# Designing a minibinder against a LuxR-type helix-turn-helix protein

The target was an HTH luxR-type domain-containing protein from Enterobacteriaceae: MTKAYNLNVLRNLFPELTKMQIEVSALYSLGCTYEVIADIHHISPNTVRSHLRESTKALNVDGHESLRAVFLLRTHIHILEKVTK

The starting design was a 92-residue minibinder: MSEEEKALIKALLKSALATIKIVKKVLKKILKKGNEGKTELAREAIKRLDHYEKVVTELLKSDDPNKDEAIKLLKEVLEDMKEIVDEFINNQ

Here is the predicted structure of the unmutated complex.
Amino acid sequence: MTKAYNLNVLRNLFPELTKMQIEVSALYSLGCTYEVIADIHHISPNTVRSHLRESTKALNVDGHESLRAVFLLRTHIHILEKVTK
Amino acid sequence: MSEEEKALIKALLKSALATIKIVKKVLKKILKKGNEGKTELAREAIKRLDHYEKVVTELLKSDDPNKDEAIKLLKEVLEDMKEIVDEFINNQ
């Protein structure tokens, strides 16, 4: 959906996460609802919730806001490094 | 600065602003619990984030932001937020 995310780059930035966890967390970090994410990936909203919950465990954070913060922070630090080289 | 660079810089500033607001929200939950000797450190972090939010917002209002100023600010903001996340939010 978003061209701003290159999956190969994201897999390197988030070795803790599976491919689906990365894709779900990326959309969630952009503000997409569970229902929108579910529609995009052709899964249920409950499955989206499970992916997010497992992502918080894998990243050692509590709650979806902390997940969003970590996801945004790692990606933006990477992008900034690329544009300043 | 090219139009592509300007668009990217503004996108990075908008993303930094969103991240600042999220990190502040998490820190305010920590303060609301009122536990531990870290409440003063969390208040200090929120003050820095409030400052960053103000400065980033001002740059976003500019029609033609200075590239070097924006990059310097982004580096400072993102690195400080990384330290805050490691201190208060990441469990390990």

The site was a largely helical stretch of the target, from Leu59 to Thr84. Nonpolar residues such as Leu73, Ile77 and Leu80 lay among polar ones such as Glu65 and His76, with a loop at Asn60 to Asp62. The binder faced it with helix 1, helix 3 and a C-terminal tail.

Nothing was assayed; all structures and effects on binding were computed. Each mutant was built on, and compared with, the best design so far, called the incumbent.

## The two helical faces

The Leu78Phe + Met81Asn + Lys82Ala mutant showed far poorer predicted binding. On helix 3, Leu78 had nestled among the target's Leu73, His76, Ile77 and Leu80, while Met81 met Leu73 and Lys82 met Ile77. The mutant could not be placed reliably. Crowding and lost nonpolar contact were both plausible causes.

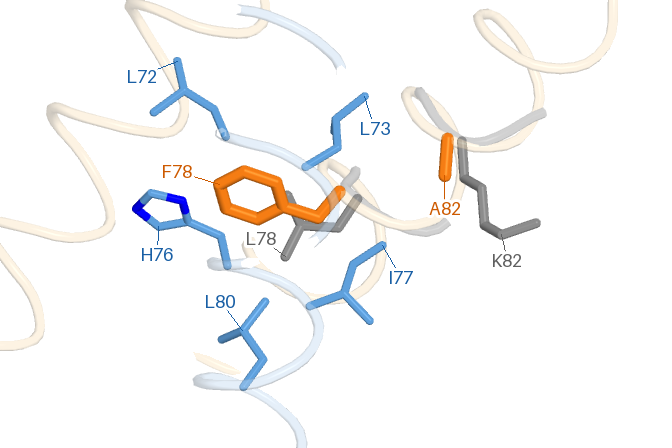
Leu78Phe and Lys82Ala near the target's Leu73, His76, Ile77 and Leu80, with old side chains gray, new ones orange and target residues blue. Throughout, dashed lines are the polar contacts of just the one model drawn; the text counts only contacts that most of the models share.

Ile22Tyr + Ile71Ser + Gln92Val seemed to diminish modelled affinity sharply, leaving no credible complex. Ile22 on helix 1 had lain against the target's Arg68 and Ala69, and Ile71 on helix 3 against Thr84; the tail's Gln92 only grazed Asn60. Tyrosine may have been too large, or serine too small.

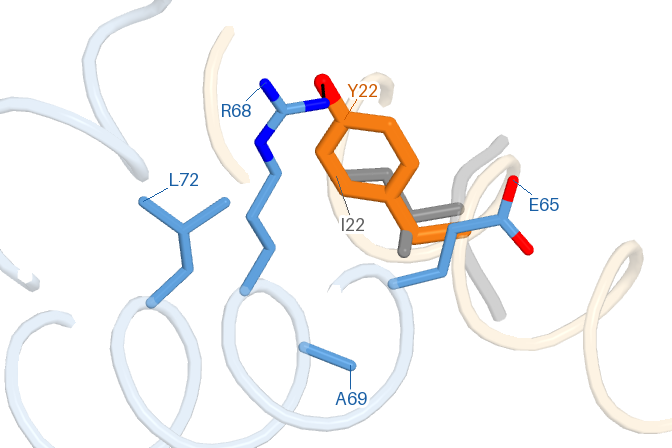
Ile22Tyr beside the target's Glu65, Arg68, Ala69 and Leu72.

Computed for Leu12Glu + Leu74Tyr + Glu79Lys: much weaker binding, with no dependable pose. Leu12 on helix 1 had covered the target's Ile79, and Leu74 on helix 3 its Leu80, whereas the binder's Glu79 had no lasting partner. Putting polar groups against those hydrocarbon side chains was probably costly.

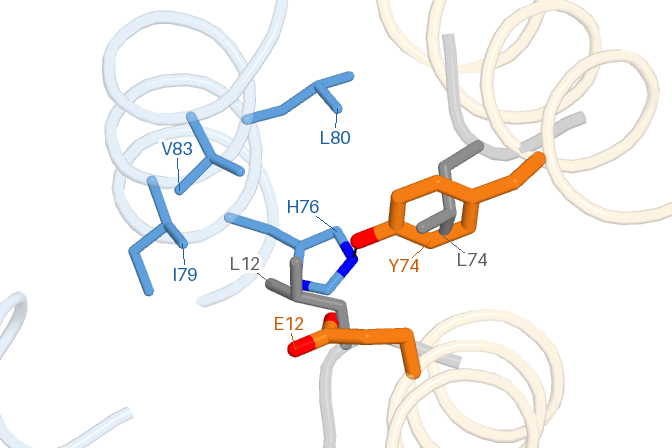
Leu74Tyr and Leu12Glu near the target's His76, Ile79, Leu80 and Val83.

Against the incumbent, Val26Ile was predicted to leave binding about the same. The longer helix 1 side chain kept valine's contact with the target's Glu65 and reached Ser66 too, but extra hydrocarbon beside polar residues apparently earned little.

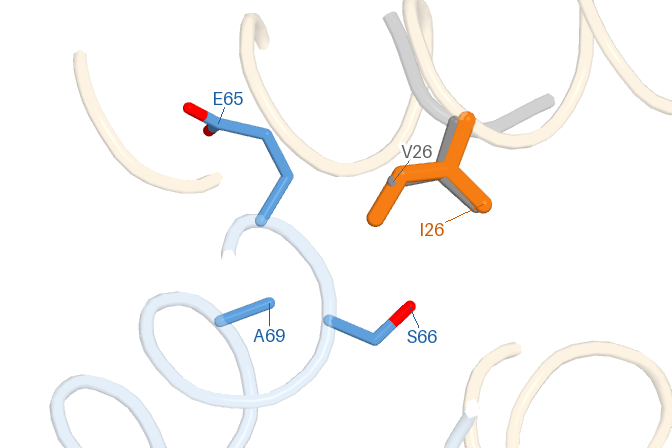
Val26Ile beside the target's Glu65, Ser66 and Ala69.

The predicted affinity of Leu12Val + Ile22Arg + Lys25His trailed the incumbent's by far, and its placement was uncertain. Along helix 1, valine shortened the side chain facing the target's Ile79, arginine brought a like charge toward Arg68, and histidine replaced a lysine that only brushed Glu65. Their effects could not be separated.

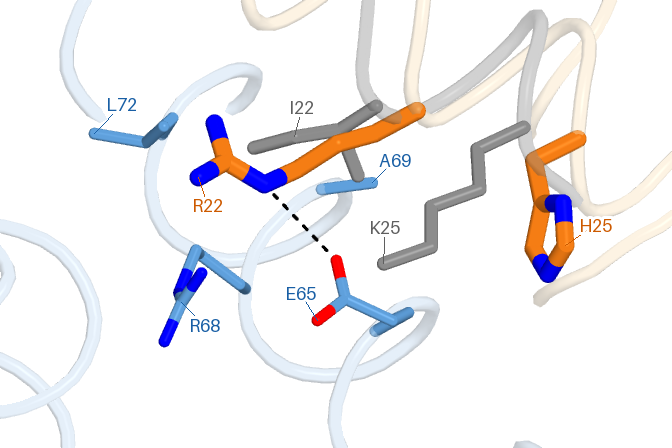
Ile22Arg and Lys25His near the target's Glu65, Arg68, Ala69 and Leu72.

## The tail and helix 1

Asn90Asp, in the binder's tail, left predicted binding essentially as it was. Asparagine had hydrogen-bonded to the backbone of the target's Leu59, while aspartate merely skimmed Leu59, Asn60 and Val61. That bond seemed dispensable, and the starting design remained the incumbent.

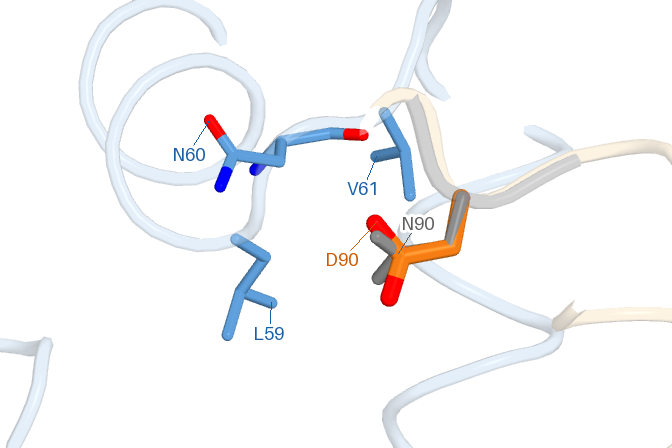
Asn90Asp beside the target's Leu59, Asn60 and Val61.

The Leu12Trp mutant showed far poorer computed binding and no trustworthy pose. This lone mutation suggested that being hydrophobic was not enough: where leucine had fitted against the target's Ile79, the broad indole ring probably lacked room.

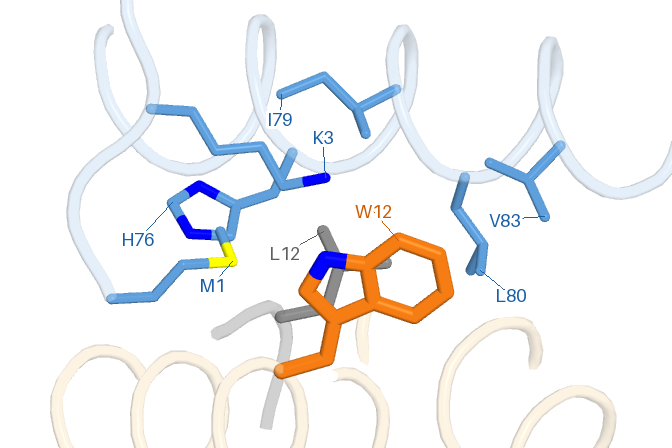
Leu12Trp near the target's His76, Ile79, Leu80 and Val83.

Thr19Ile + Lys25Arg seemed to enhance predicted affinity greatly, and became the incumbent. On helix 1, Thr19 had hardly reached the target's Ala69, Leu72 and His76; isoleucine settled against Leu72, Leu73 and His76, although the binder's Leu78 lost touch with Leu73. Arg25 turned a glancing contact with the target's Glu65 into a salt bridge, despite the positive Arg68 nearby. Better nonpolar burial and charge pairing could both have contributed.

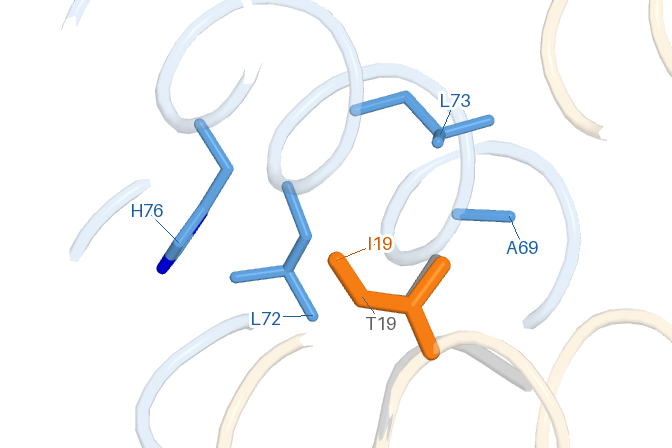
Thr19Ile among the target's Ala69, Leu72, Leu73 and His76.

## Around the target's Ile79 and Val83

Computed for Leu12Arg + Arg25Ile + Ile71Glu: far weaker binding, with no convincing arrangement of the chains. Charges replaced the hydrocarbon facing the target's Ile79 and Thr84, and isoleucine could not make Arg25's salt bridge to Glu65. Any of these might have hurt.

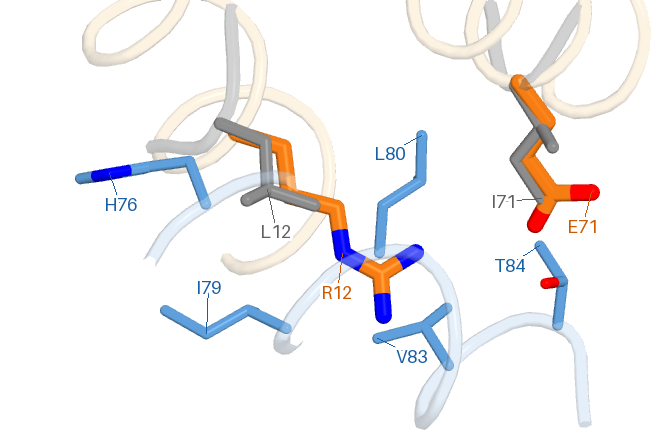
Leu12Arg and Ile71Glu, laid onto the earlier design's pose, near the target's Ile79, Leu80, Val83 and Thr84.

Relative to the incumbent, Leu8Phe was predicted to leave binding roughly unchanged. Early in helix 1, the ring retained leucine's contact with the target's Val83 and added Ile79. The binder's Leu12 lost Ile79, however, so the gain looked like a trade.

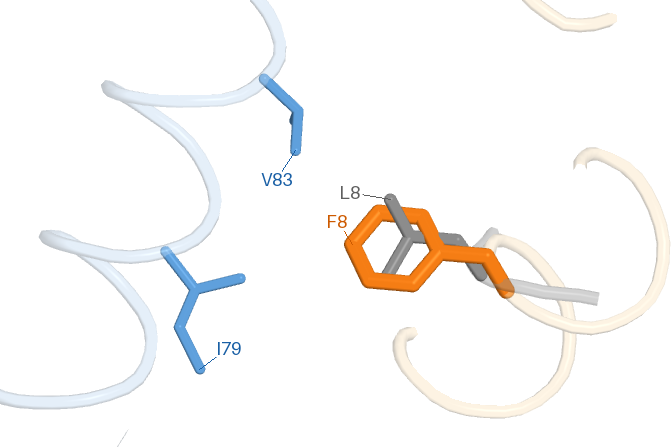
Leu8Phe beside the target's Ile79 and Val83.

The modelled affinity of Leu8Ile + Arg25His + Gln92Ser fell below the incumbent's. Ile8 still met the target's Val83, and Ser92, like glutamine, barely reached Asn60. The clearest difference was at the target's Glu65, where His25 offered a hydrogen bond in place of a salt bridge, making the lost charge the likeliest explanation.

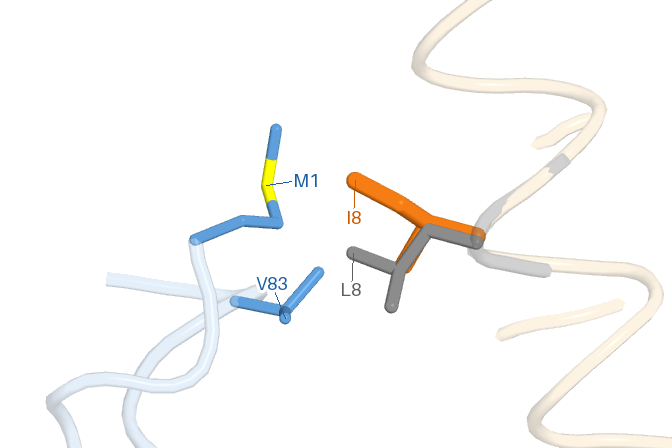
Leu8Ile with the target's Met1 and Val83.

Leu8Phe + Ile71Lys + Ile89Val in the binder weakened predicted binding. Phe8 again took over the target's Ile79 from Leu12. On helix 3, Lys71 kept Thr84 and hydrogen-bonded to Val83's backbone, and Val89 added Val61 to its Ser66 contact, but the binder's Lys75 slipped off Leu80 and Thr84. Since Leu8Phe alone had been neutral, suspicion fell on the helix 3 pair.

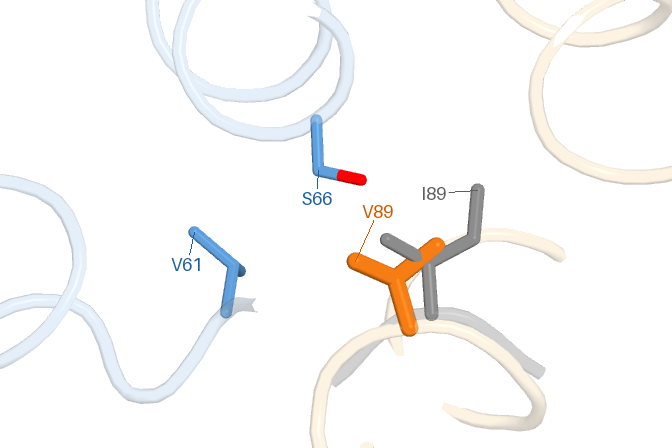
Ile89Val beside the target's Val61 and Ser66.

## Around the target's His76 and Leu80

The Ser15Gly mutant showed better predicted binding and became the incumbent. Serine, on helix 1, had pressed against the target's His76 and hydrogen-bonded to it; glycine scarcely touched it. Yet the binder's Leu12 gained His76 and Leu80, and Ile22 gained Glu65. Glycine usually destabilizes helices, but here removing a side chain apparently let the helix sit closer.

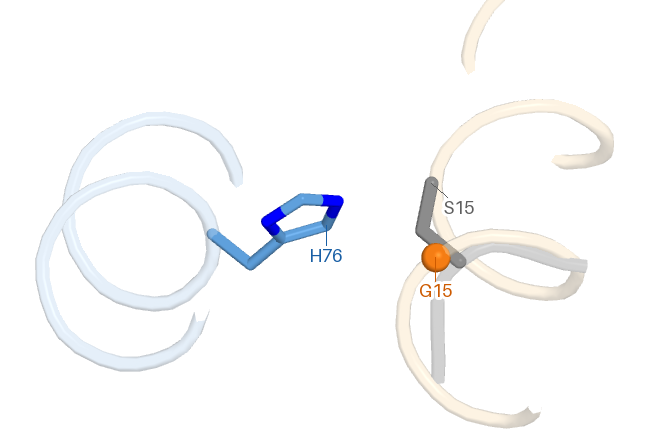
Ser15Gly beside the target's His76.

Leu74Arg seemed to cut computed affinity drastically, and no reliable complex emerged. This helix 3 leucine had rested on the target's Leu80. A charge is expensive to bury there, and the earlier failure involving tyrosine was also consistent with a preference for a compact, nonpolar side chain.

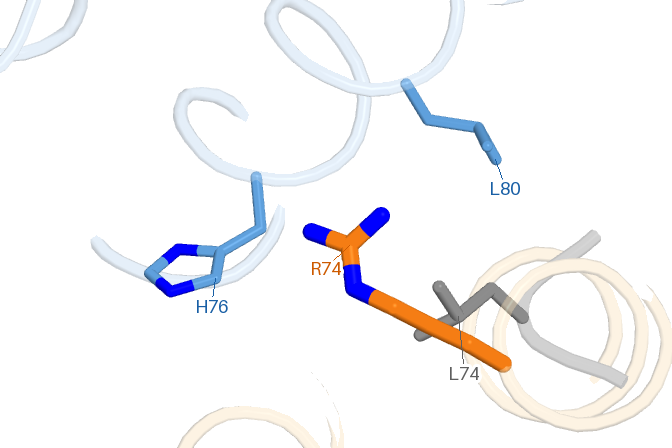
Leu74Arg near the target's His76 and Leu80.

Computed for Gly15Thr + Ile22Tyr + Lys82Val: much weaker binding, without a settled pose. Threonine put bulk back beside the target's His76, tyrosine replaced the isoleucine lying across Glu65, Arg68 and Ala69, and valine shortened the reach toward Ile77. Crowding along helix 1 was one possible cause.

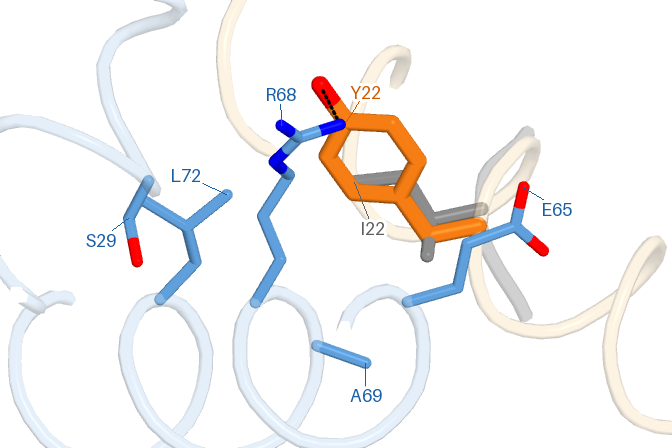
Ile22Tyr near the target's Glu65, Arg68, Ala69 and Leu72.

## The tail and the target's loop

Against the incumbent, Val26Ile + Met81Leu + Asn90Tyr was predicted to bind better, and it took over. Tyr90 exchanged the bond to the target's Leu59 backbone for packing against Val61 and Val70 and a hydrogen bond to Arg74, while the binder's Asn91 gained a backbone hydrogen bond to Asn60. Ile26 again reached Ser66, whereas Leu81 had less contact with Leu73 than methionine had. With Val26Ile neutral earlier, tyrosine was the likeliest contributor, though it was never tested alone.

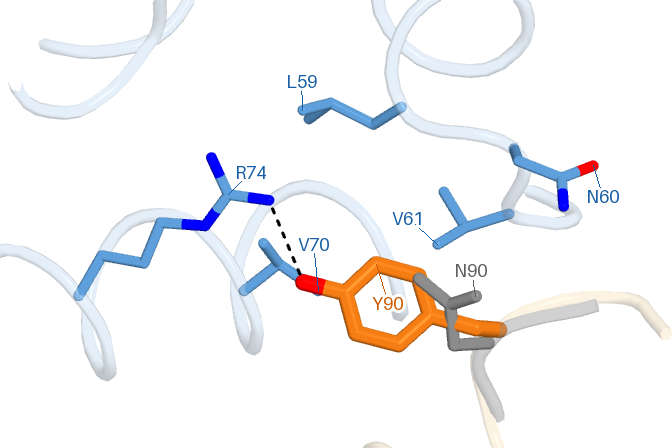
Asn90Tyr among the target's Leu59, Asn60, Val61, Val70 and Arg74.

The predicted affinity of Ala16Val + Lys29Arg + Tyr90Phe roughly equalled the incumbent's. On helix 1, Val16 remained at the fringe of the target's His76, Arg29 preserved lysine's salt bridge to Glu65, and Ile19 lost Leu73. Phe90 gave up the bond to Arg74 but still covered Val61 and Val70, suggesting that the ring mattered more than the hydroxyl.

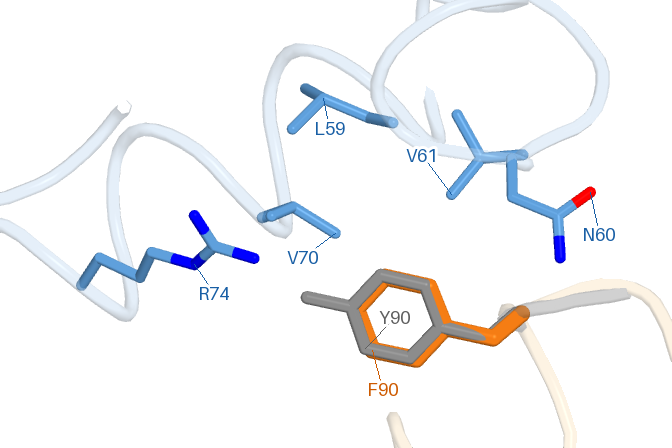
Tyr90Phe near the target's Val61, Val70 and Arg74.

Asn91Lys, in the binder's tail, left modelled binding about where it stood. Lysine kept the backbone pairing with the target's Asn60, lay along Asn60 to Asp62, and turned the hydrogen bond to Asp62 into a salt bridge. Losing asparagine's side-chain bond to Asn60's backbone may have offset those gains.

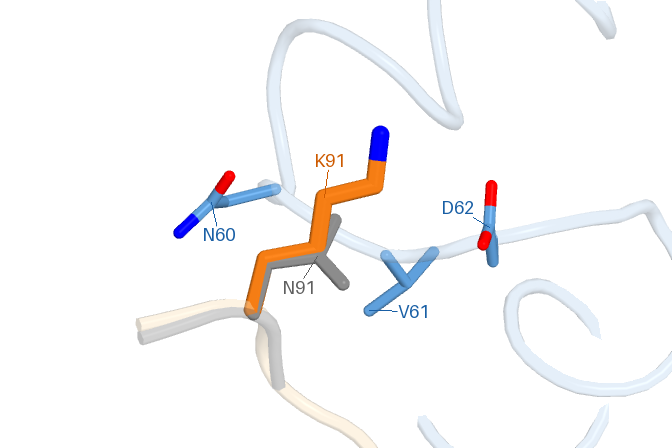
Asn91Lys beside the target's Asn60, Val61 and Asp62.

## What this target wants

The best design carried Ser15Gly + Thr19Ile + Lys25Arg + Val26Ile + Met81Leu + Asn90Tyr. It had a confidently modelled interface and was predicted to bind far better than the starting design.

Its sequence was: MSEEEKALIKALLKGALAIIKIVKRILKKILKKGNEGKTELAREAIKRLDHYEKVVTELLKSDDPNKDEAIKLLKEVLEDLKEIVDEFIYNQ

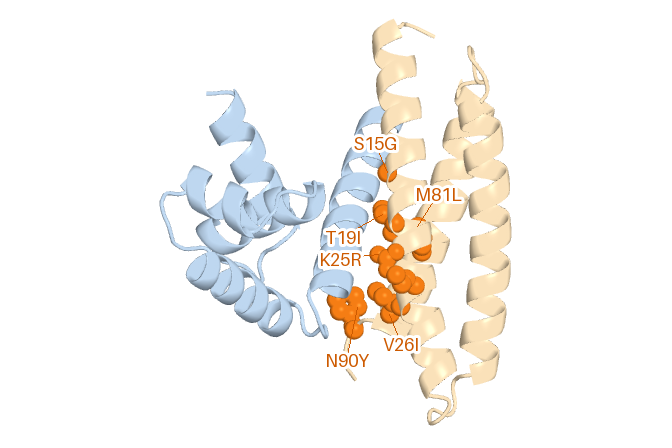
The final complex, with the target pale blue, the binder pale orange and side chains differing from the start as orange spheres.

The predictions favored medium-sized aliphatic side chains against the target's nonpolar stretch from Leu72 to Leu80, supplied by the binder's Leu12, Ile19, Leu74 and Leu78, flanked by Ile22 and Ile71. They favored glycine at binder position 15, beside the target's His76, and positive charges at 25 and 29, facing Glu65. In the tail, they favored an aromatic ring at 90 over the target's Val61 and Val70, with the backbone of 91 paired to Asn60. Binder positions 8, 26 and 91 tolerated the single substitutions tried.

The clearest things to avoid were a bulky ring at binder position 12 and a positive charge at 74. Large or charged residues at 22, polar ones at 71 and losing the charge at 25 also accompanied poorer predictions, though only in combination with other mutations.